# Editing a nanobody against an archaeal DUF424 protein

The starting design was a 121-residue nanobody lying across the strands, loops and a helix of a DUF424 family protein from Archaea.

Target: MYVKFHIKGDRTVVAICDKDLIGKTLEDKKQCIEITERFYKGEKKTEKEVAVILQEATNINIIGKKSIALAIKQGVLDKEAVRKIKRIPHAQIYEGN

Starting nanobody: QVQLQESGGGLVQAGGSLRLSCTYSGQDFSIGAMGWFRQAPGKERETVATIFRAPDITQYADAVKGRFTISRDNAKDTVYLEMNSLKPEDTAVYYCASRRRLSNGGFEYNWGQGTQVTVSS

Backbone model:
Amino acid sequence: MYVKFHIKGDRTVVAICDKDLIGKTLEDKKQCIEITERFYKGEKKTEKEVAVILQEATNINIIGKKSIALAIKQGVLDKEAVRKIKRIPHAQIYEGN
Amino acid sequence: QVQLQESGGGLVQAGGSLRLSCTYSGQDFSIGAMGWFRQAPGKERETVATIFRAPDITQYADAVKGRFTISRDNAKDTVYLEMNSLKPEDTAVYYCASRRRLSNGGFEYNWGQGTQVTVSS
């Protein structure tokens, strides 16, 4: 999985995606998601490393079957919060202070 | 419960170096994320660096990449910030913080009191 950290001010957004999605544009009638290298192509992380990131990061943009399955397994993402585009699952995970 | 104490701040000339320390106490040191934040006068607080625990995963703000290094020493329950090639724009109060995930999905945050870093030209 790719992981990229985006730090702005005192906030960090973590982009997590399946490797095979990089460079794809997913589009249906309601939405379009471009899986750009700028936003998504960070460092390759192992499943164990991504599990730590999922437990400790507070704002996560996540897309892909493997990445979403791991987030659900880690208990940080409810299945009801998962959205789909072209059958690809994605979600935003926010902290609630 | 959790207590964070910063040290190592001070006055330094541009191009100089400082090492900040943050001692963590009150709970199991082995869990949660740690980080350094800073706030300059008239500015909002910003992230400097963060370190996730086991495996150690570090992140840096663009303004400090290549100049600052965050690390930890579990034997001493301490997180460090090595600051090299300091610039006047690095002048701020530096805060250590910890973040721990709770069983209900929320987070517990703890902040130190801050330590002043002043970089003169």
């Amino acid at each position: 999985m790719y992981v990229k950290f985006h730090i702005k001010g005192d906030r960090t957004v973590v982009a997590i995606c399946d490797k095979d999605l990089i460079g794809k544009t997913l589009e249906d009638k309601k939405q379009c998601i471009e899986i750009t290298e700028r936003f998504y192509k960070g460092e390759k992380k192992t499943e164990k490393e991504v599990a730590v990131i999922l437990q400790e990061a507070t704002n996560i943009n996540i897309i892909g079957k493997k990445s979403i399955a791991l987030a659900i397994k880690q208990g940080v993402l409810d299945k009801e919060a998962v959205r789909k585009i072209k059958r690809i699952p994605h979600a935003q995970i926010y902290e609630g202070n | 419960q959790v207590q964070l104490q910063e040290s190592g701040g001070g006055l330094v000339q541009a191009g100089g170096s400082l090492r900040l320390s943050c001692t963590y106490s009150g709970q199991d040191f082995s869990i949660g994320a740690m980080g350094w934040f800073r706030q300059a006068p008239g500015k909002e607080r910003e992230t400097v660096a963060t370190i996730f625990r086991a495996p150690d995963i570090t992140q840096y703000a663009d303004a400090v990449k290549g100049r600052f290094t965050i690390s930890r020493d579990n034997a001493k329950d301490t997180v460090y910030l090595e600051m090299n090639s300091l610039k006047p724009e690095d002048t701020a109060v530096y805060y250590c913080a910890s973040r721990r995930r709770l069983s209900n999905g929320g987070f517990e945050y703890n902040w130190g009191q801050g330590t002043q870093v002043t970089v003169s030209s």

All structures and binding effects here were computed, not measured. Numbering runs sequentially along each chain, without an antibody numbering scheme.

The nanobody's framework met the target's loop at Gly9 and Asp10, where binder Thr47 made hydrogen bonds and Arg45 a salt bridge. In CDR2, Phe52 and Ile57 lay against the target helix around Ile53, and Gln59 touched target Phe5. In CDR3, Arg99, Phe107 and Tyr109 covered target Glu56, Thr58 and Glu95. Every edit below was made in the binder.

## 1. Gly32 to Glu, Pro55 to Gly, Phe107 to Tyr

This mutant ranked far lower than the start and had no reliable pose. Gly32 had grazed target Glu56, so a glutamate there may have been repelled, but the three edits could not be separated.

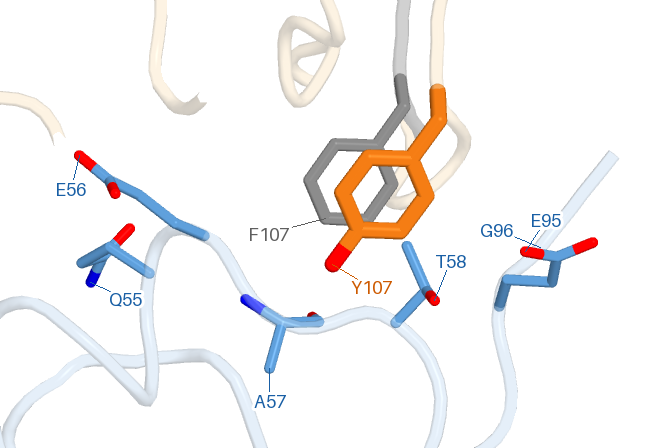
Phe107 to Tyr near target Glu56, Thr58 and Glu95, with the old side chain gray, the new one orange and target residues blue. Only one of the repeated predictions is pictured each time, with dashes for its possible hydrogen bonds; the text goes by what most predictions agree on, which may be fewer bonds.

## 2. Asp28 to Thr

Predicted binding was improved, making this mutant the running best. Neither side chain at this CDR1 position held a steady contact. Elsewhere, binder Pro55 picked up target Lys48 and Arg101 stopped packing against target Val76, which did not clearly explain the gain.

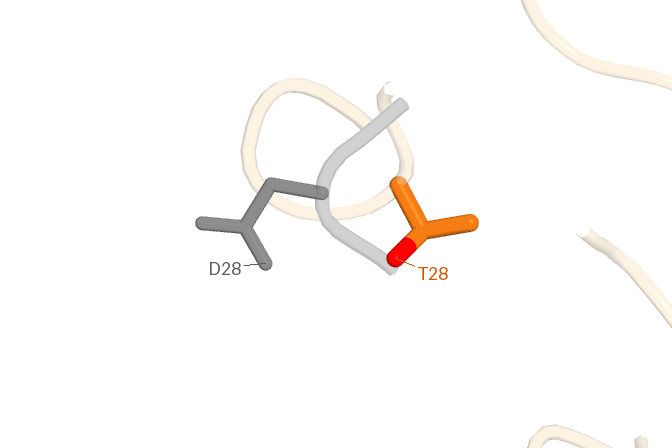
Asp28 to Thr, with no target residue near enough to draw.

## 3. Gly32 to Ser, Arg101 to Asn, Gly105 to Leu

These edits were expected to hurt badly, and the complex could not be placed with confidence. Arg101 had hydrogen-bonded to the backbone of target Gln55, and Gly105 to that of target Gly96. A shorter reach or a less flexible loop might have disrupted those bonds.

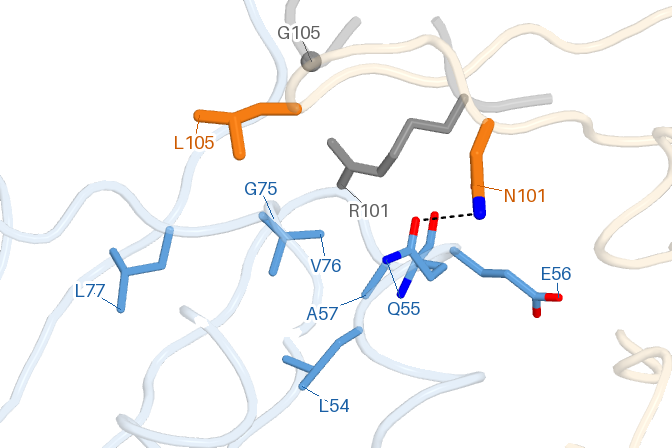
Arg101 to Asn and Gly105 to Leu near target Gln55, Glu56 and Val76.

## 4. Pro55 to Ser, Ile57 to Phe

The mutant underperformed heavily in silico. Both CDR2 positions left the target helix at Glu49 and Val52 for the strand bearing Phe5. The pose shifted, and framework Thr47 lost its backbone pairing with target Gly9.

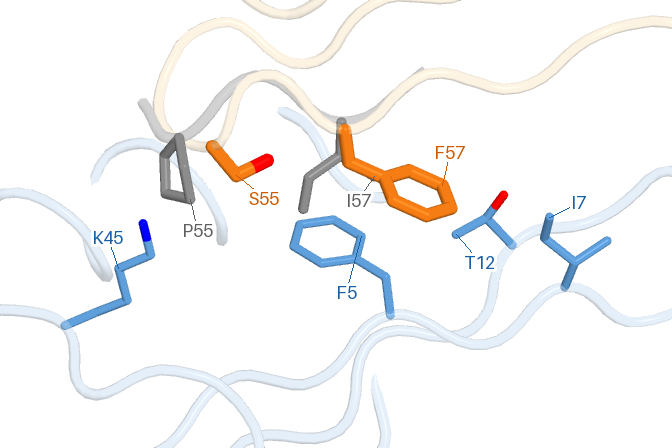
Pro55 to Ser and Ile57 to Phe near target Phe5, Ile7 and Thr12, with the old binder laid onto the new pose.

## 5. Phe52 to Asp, Ile57 to Trp, Gly105 to Arg

Predicted binding was sharply reduced, with no dependable pose. Phe52 had rested against target Phe5 and Ile53, greasy neighbours for an aspartate, although either other edit could also have been responsible.

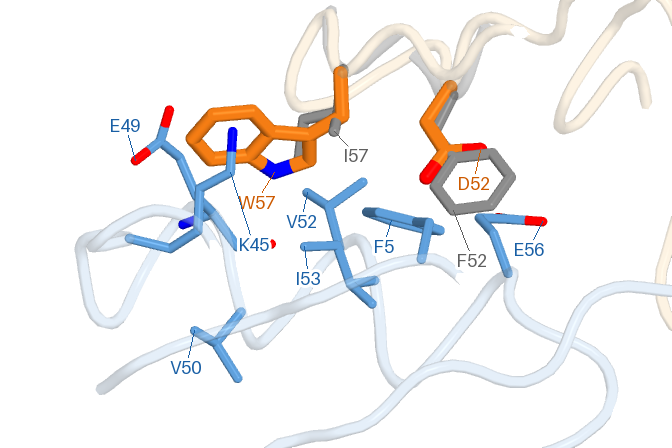
Phe52 to Asp and Ile57 to Trp near target Phe5, Val52 and Ile53, overlaid on the earlier pose.

## 6. Phe52 to Asn, Ile57 to Ser

This pair was predicted to bind far more weakly and gave no trustworthy placement. Both hydrophobic side chains covering target Ile53 became small and polar, probably leaving too little to pack against the helix.

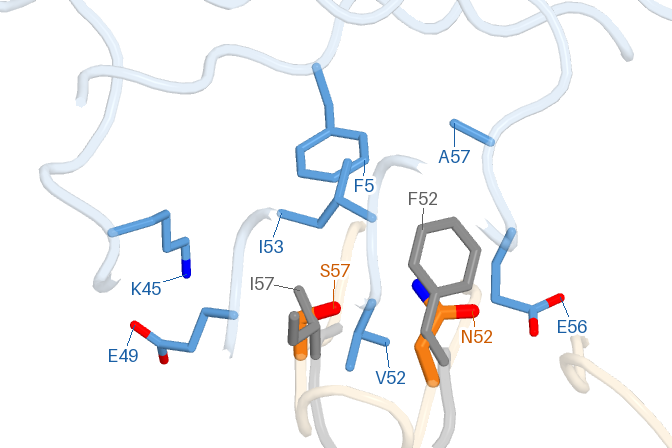
Phe52 to Asn and Ile57 to Ser near target Phe5, Val52 and Ile53, overlaid on the earlier pose.

## 7. Phe107 to Tyr

The mutant ranked far below the running best. Phenylalanine had nestled among target Glu56, Ala57, Thr58 and Glu95. Tyrosine gained a hydrogen bond to the Ala57 backbone but no longer packed against Glu56 or Ala57, suggesting that making room for the hydroxyl cost more than the bond returned.

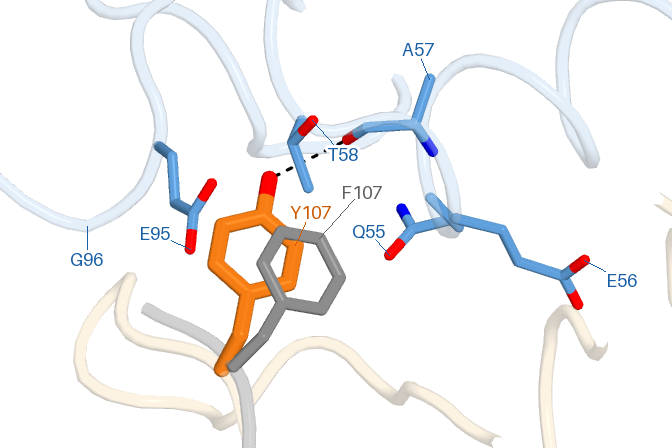
Phe107 to Tyr among target Glu56, Ala57, Thr58 and Glu95.

## 8. Gly32 to Leu, Arg99 to Leu

Together these were expected to hurt severely, and no convincing pose emerged. Arg99 had hydrogen-bonded to the backbone of target Glu56, which a leucine side chain cannot do. Added bulk at binder position 32 may also have crowded that spot.

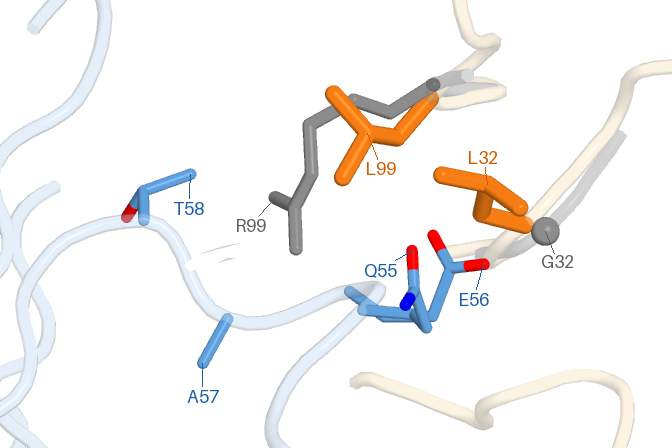
Gly32 to Leu and Arg99 to Leu near target Glu56 and Thr58, overlaid on the earlier pose.

## 9. Ala33 to Asp

Predicted binding fell steeply. Alanine had only brushed target Glu56, whereas aspartate pressed against it. Bringing two acidic side chains together was the likely cost.

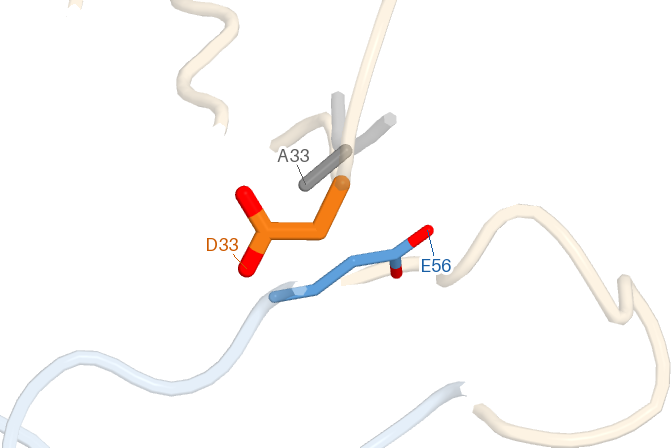
Ala33 to Asp beside target Glu56.

## 10. Phe52 to Tyr, Phe107 to Leu

This mutant underperformed in silico. Tyr52 kept target Phe5 and Glu56 but lost Ile53 and Ala57, while Leu107 kept only target Thr58 and Glu95. Thinner packing at either site could have accounted for the drop.

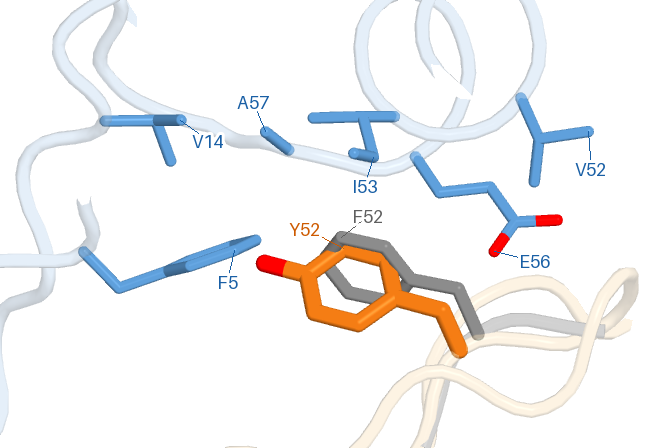
Phe52 to Tyr near target Phe5, Ile53 and Glu56.

## 11. Ala54 to Leu, Gly106 to Ser

The pair ranked much lower. Both positions skimmed the target before and after, the first at Val52 and the second near Gly96. Binder Pro55 lost target Lys48 and Val52, but the contacts did little to explain so large a fall.

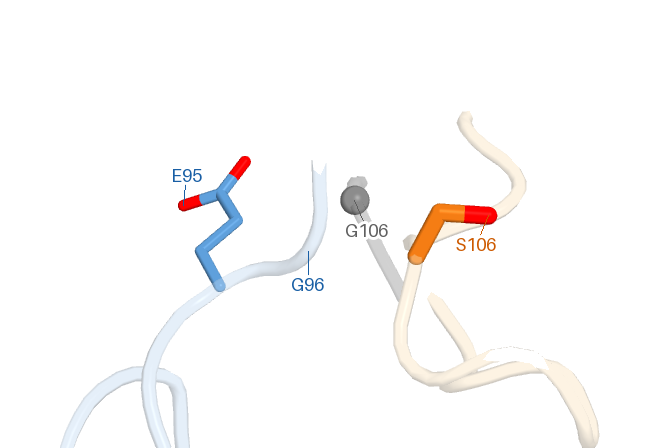
Gly106 to Ser near target Glu95 and Gly96.

## 12. Tyr109 to Ser

Predicted binding was essentially unchanged, and the edit was not kept. Tyrosine had packed against and hydrogen-bonded to target Glu95, while serine made no lasting contact. That interaction apparently contributed little.

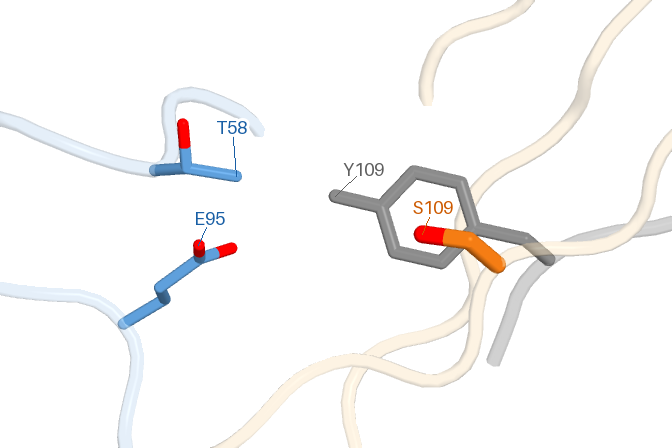
Tyr109 to Ser near target Thr58 and Glu95.

## 13. Ile57 to Phe

The mutant was predicted to bind much more weakly. Isoleucine had fitted against target Glu49, Val52 and Ile53, but the ring lay against target Phe5 and Lys45 instead. The helix surface seemed to suit a compact, branched side chain.

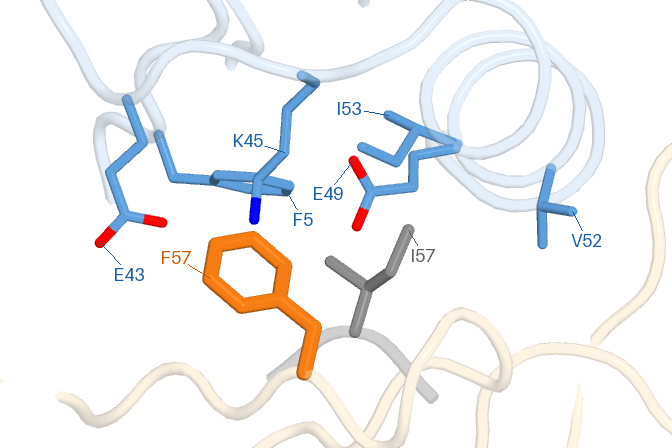
Ile57 to Phe near target Phe5, Lys45, Val52 and Ile53.

## 14. Phe107 to Arg

This edit was expected to hurt greatly. Like tyrosine, arginine hydrogen-bonded to the backbone of target Ala57, but it packed only against target Glu95. Even with acidic neighbours, a positive charge appeared unable to replace the ring's fit.

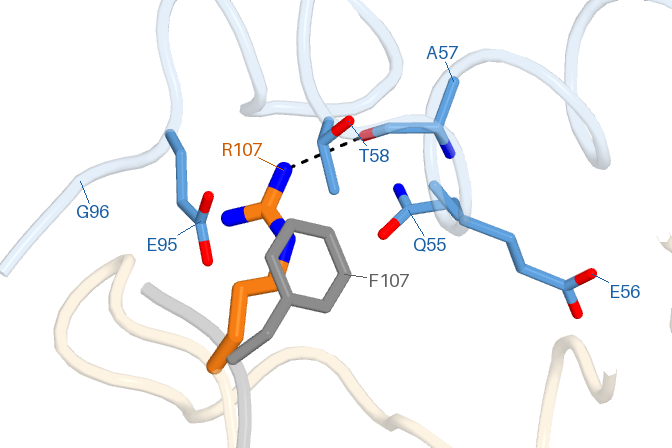
Phe107 to Arg among target Glu56, Ala57, Thr58 and Glu95.

## 15. Ile57 to Tyr

The mutant ranked far lower, and its placement was uncertain. After the phenylalanine result, this reinforced the inference that an aromatic ring fitted poorly where isoleucine met the target helix.

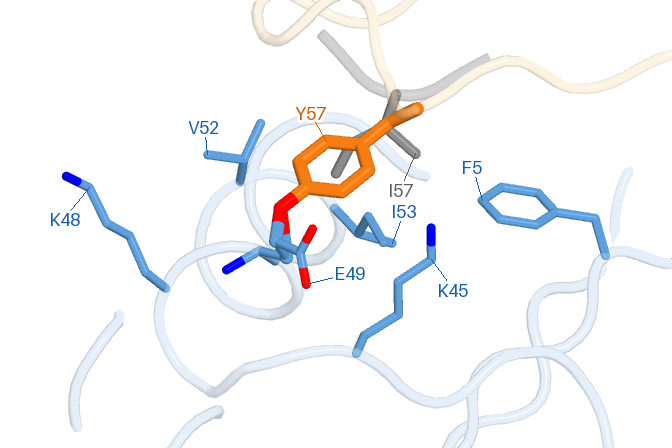
Ile57 to Tyr near target Glu49, Val52 and Ile53, with Phe5 also drawn.

## 16. Phe107 to Asp

Predicted binding was reduced, though less than with tyrosine or arginine. Aspartate traded all the ring's packing for a hydrogen bond to the backbone of target Gly96. Perhaps leaving this site underfilled cost less than inserting something too long.

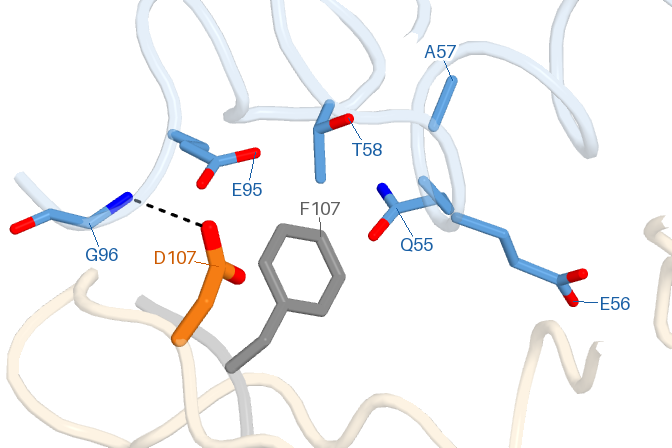
Phe107 to Asp near target Thr58, Glu95 and Gly96.

## 17. Gln59 to Tyr, Arg101 to Lys

This mutant outperformed the running best in silico and replaced it. Glutamine had touched only target Phe5, whereas tyrosine spread across Phe5, Ile7 and Thr12 and hydrogen-bonded to Thr12. Lys101 lost arginine's bond to the target Gln55 backbone. Tyrosine was therefore the likelier contributor, though it was not tested alone.

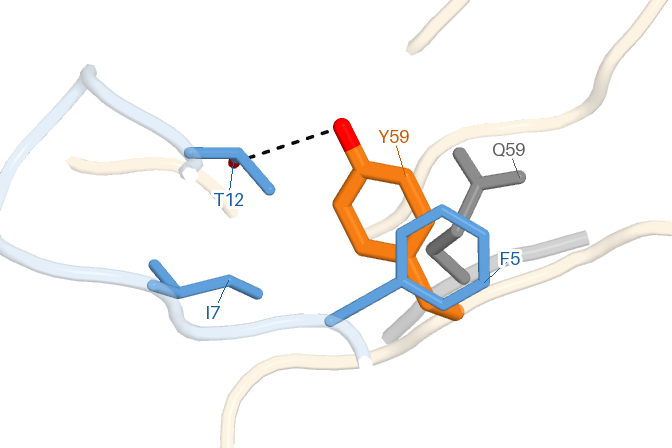
Gln59 to Tyr near target Phe5, Ile7 and Thr12.

## 18. Ser30 to Asp, Lys101 to Arg, Gly106 to Arg

Predicted binding was improved, and all three edits joined the running best. The restored Arg101 packed against target Gln55 and Val76, which lysine had only grazed. Arg106 lay loosely by target Glu95, possibly offering favorable charge, and Asp30 had no steady contact. Their individual shares remained unknown.

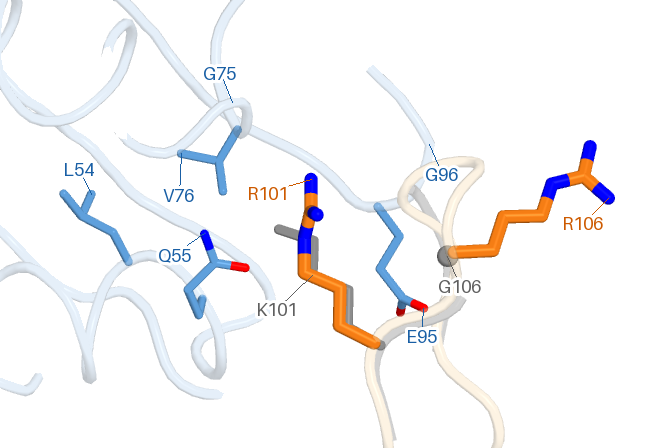
Lys101 to Arg and Gly106 to Arg near target Gln55, Val76 and Glu95.

## 19. Gly32 to Asn, Tyr59 to Gln

The mutant ranked far lower. Gln59 retreated to target Phe5 alone, giving up Ile7 and Thr12. Asn32 pressed against target Glu56, and binder Ala33 lost its backbone hydrogen bond to that residue. Either edit could have driven the loss.

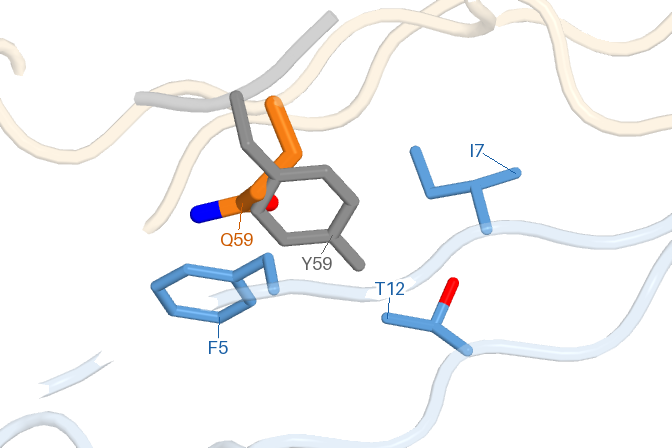
Tyr59 to Gln near target Phe5, Ile7 and Thr12.

## What this target wants from a binder

The best design was mutant 18, carrying Asp28 to Thr, Ser30 to Asp, Gln59 to Tyr and Gly106 to Arg. It ranked far higher than the start and had a confidently predicted interface.

Final nanobody: QVQLQESGGGLVQAGGSLRLSCTYSGQTFDIGAMGWFRQAPGKERETVATIFRAPDITYYADAVKGRFTISRDNAKDTVYLEMNSLKPEDTAVYYCASRRRLSNGRFEYNWGQGTQVTVSS

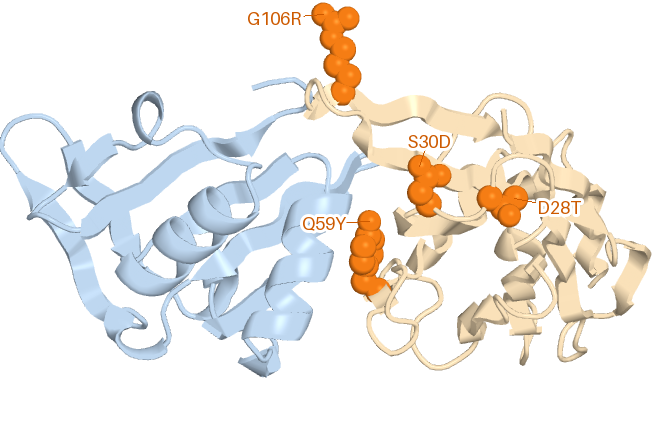
The final complex, with the target pale blue, the binder pale orange and side chains that differ from the start as orange spheres.

The predictions favored hydrophobic side chains of closely matched shape: binder Ile57 on the target helix at Val52 and Ile53, and Phe107 among target Glu56, Thr58 and Glu95. Binder Phe52, bridging target Phe5 and Ile53, and Tyr59, covering target Phe5, Ile7 and Thr12, also looked valuable, although they were only varied alongside other edits.

Around that core, the best design kept binder Arg99 and Gly105 bonded to the target backbone, and Arg101 against target Gln55 and Val76. Framework Arg45 and Thr47 held the target's Gly9 and Asp10 loop but were never edited. Binder Tyr109 appeared dispensable.

The predictions argued against aromatic rings at binder position 57, polar or charged replacements for Phe107, and an acid at position 33 facing target Glu56. Every mutant that replaced binder Gly32 also ranked far lower, always with other edits present, so keeping glycine there was the cautious choice.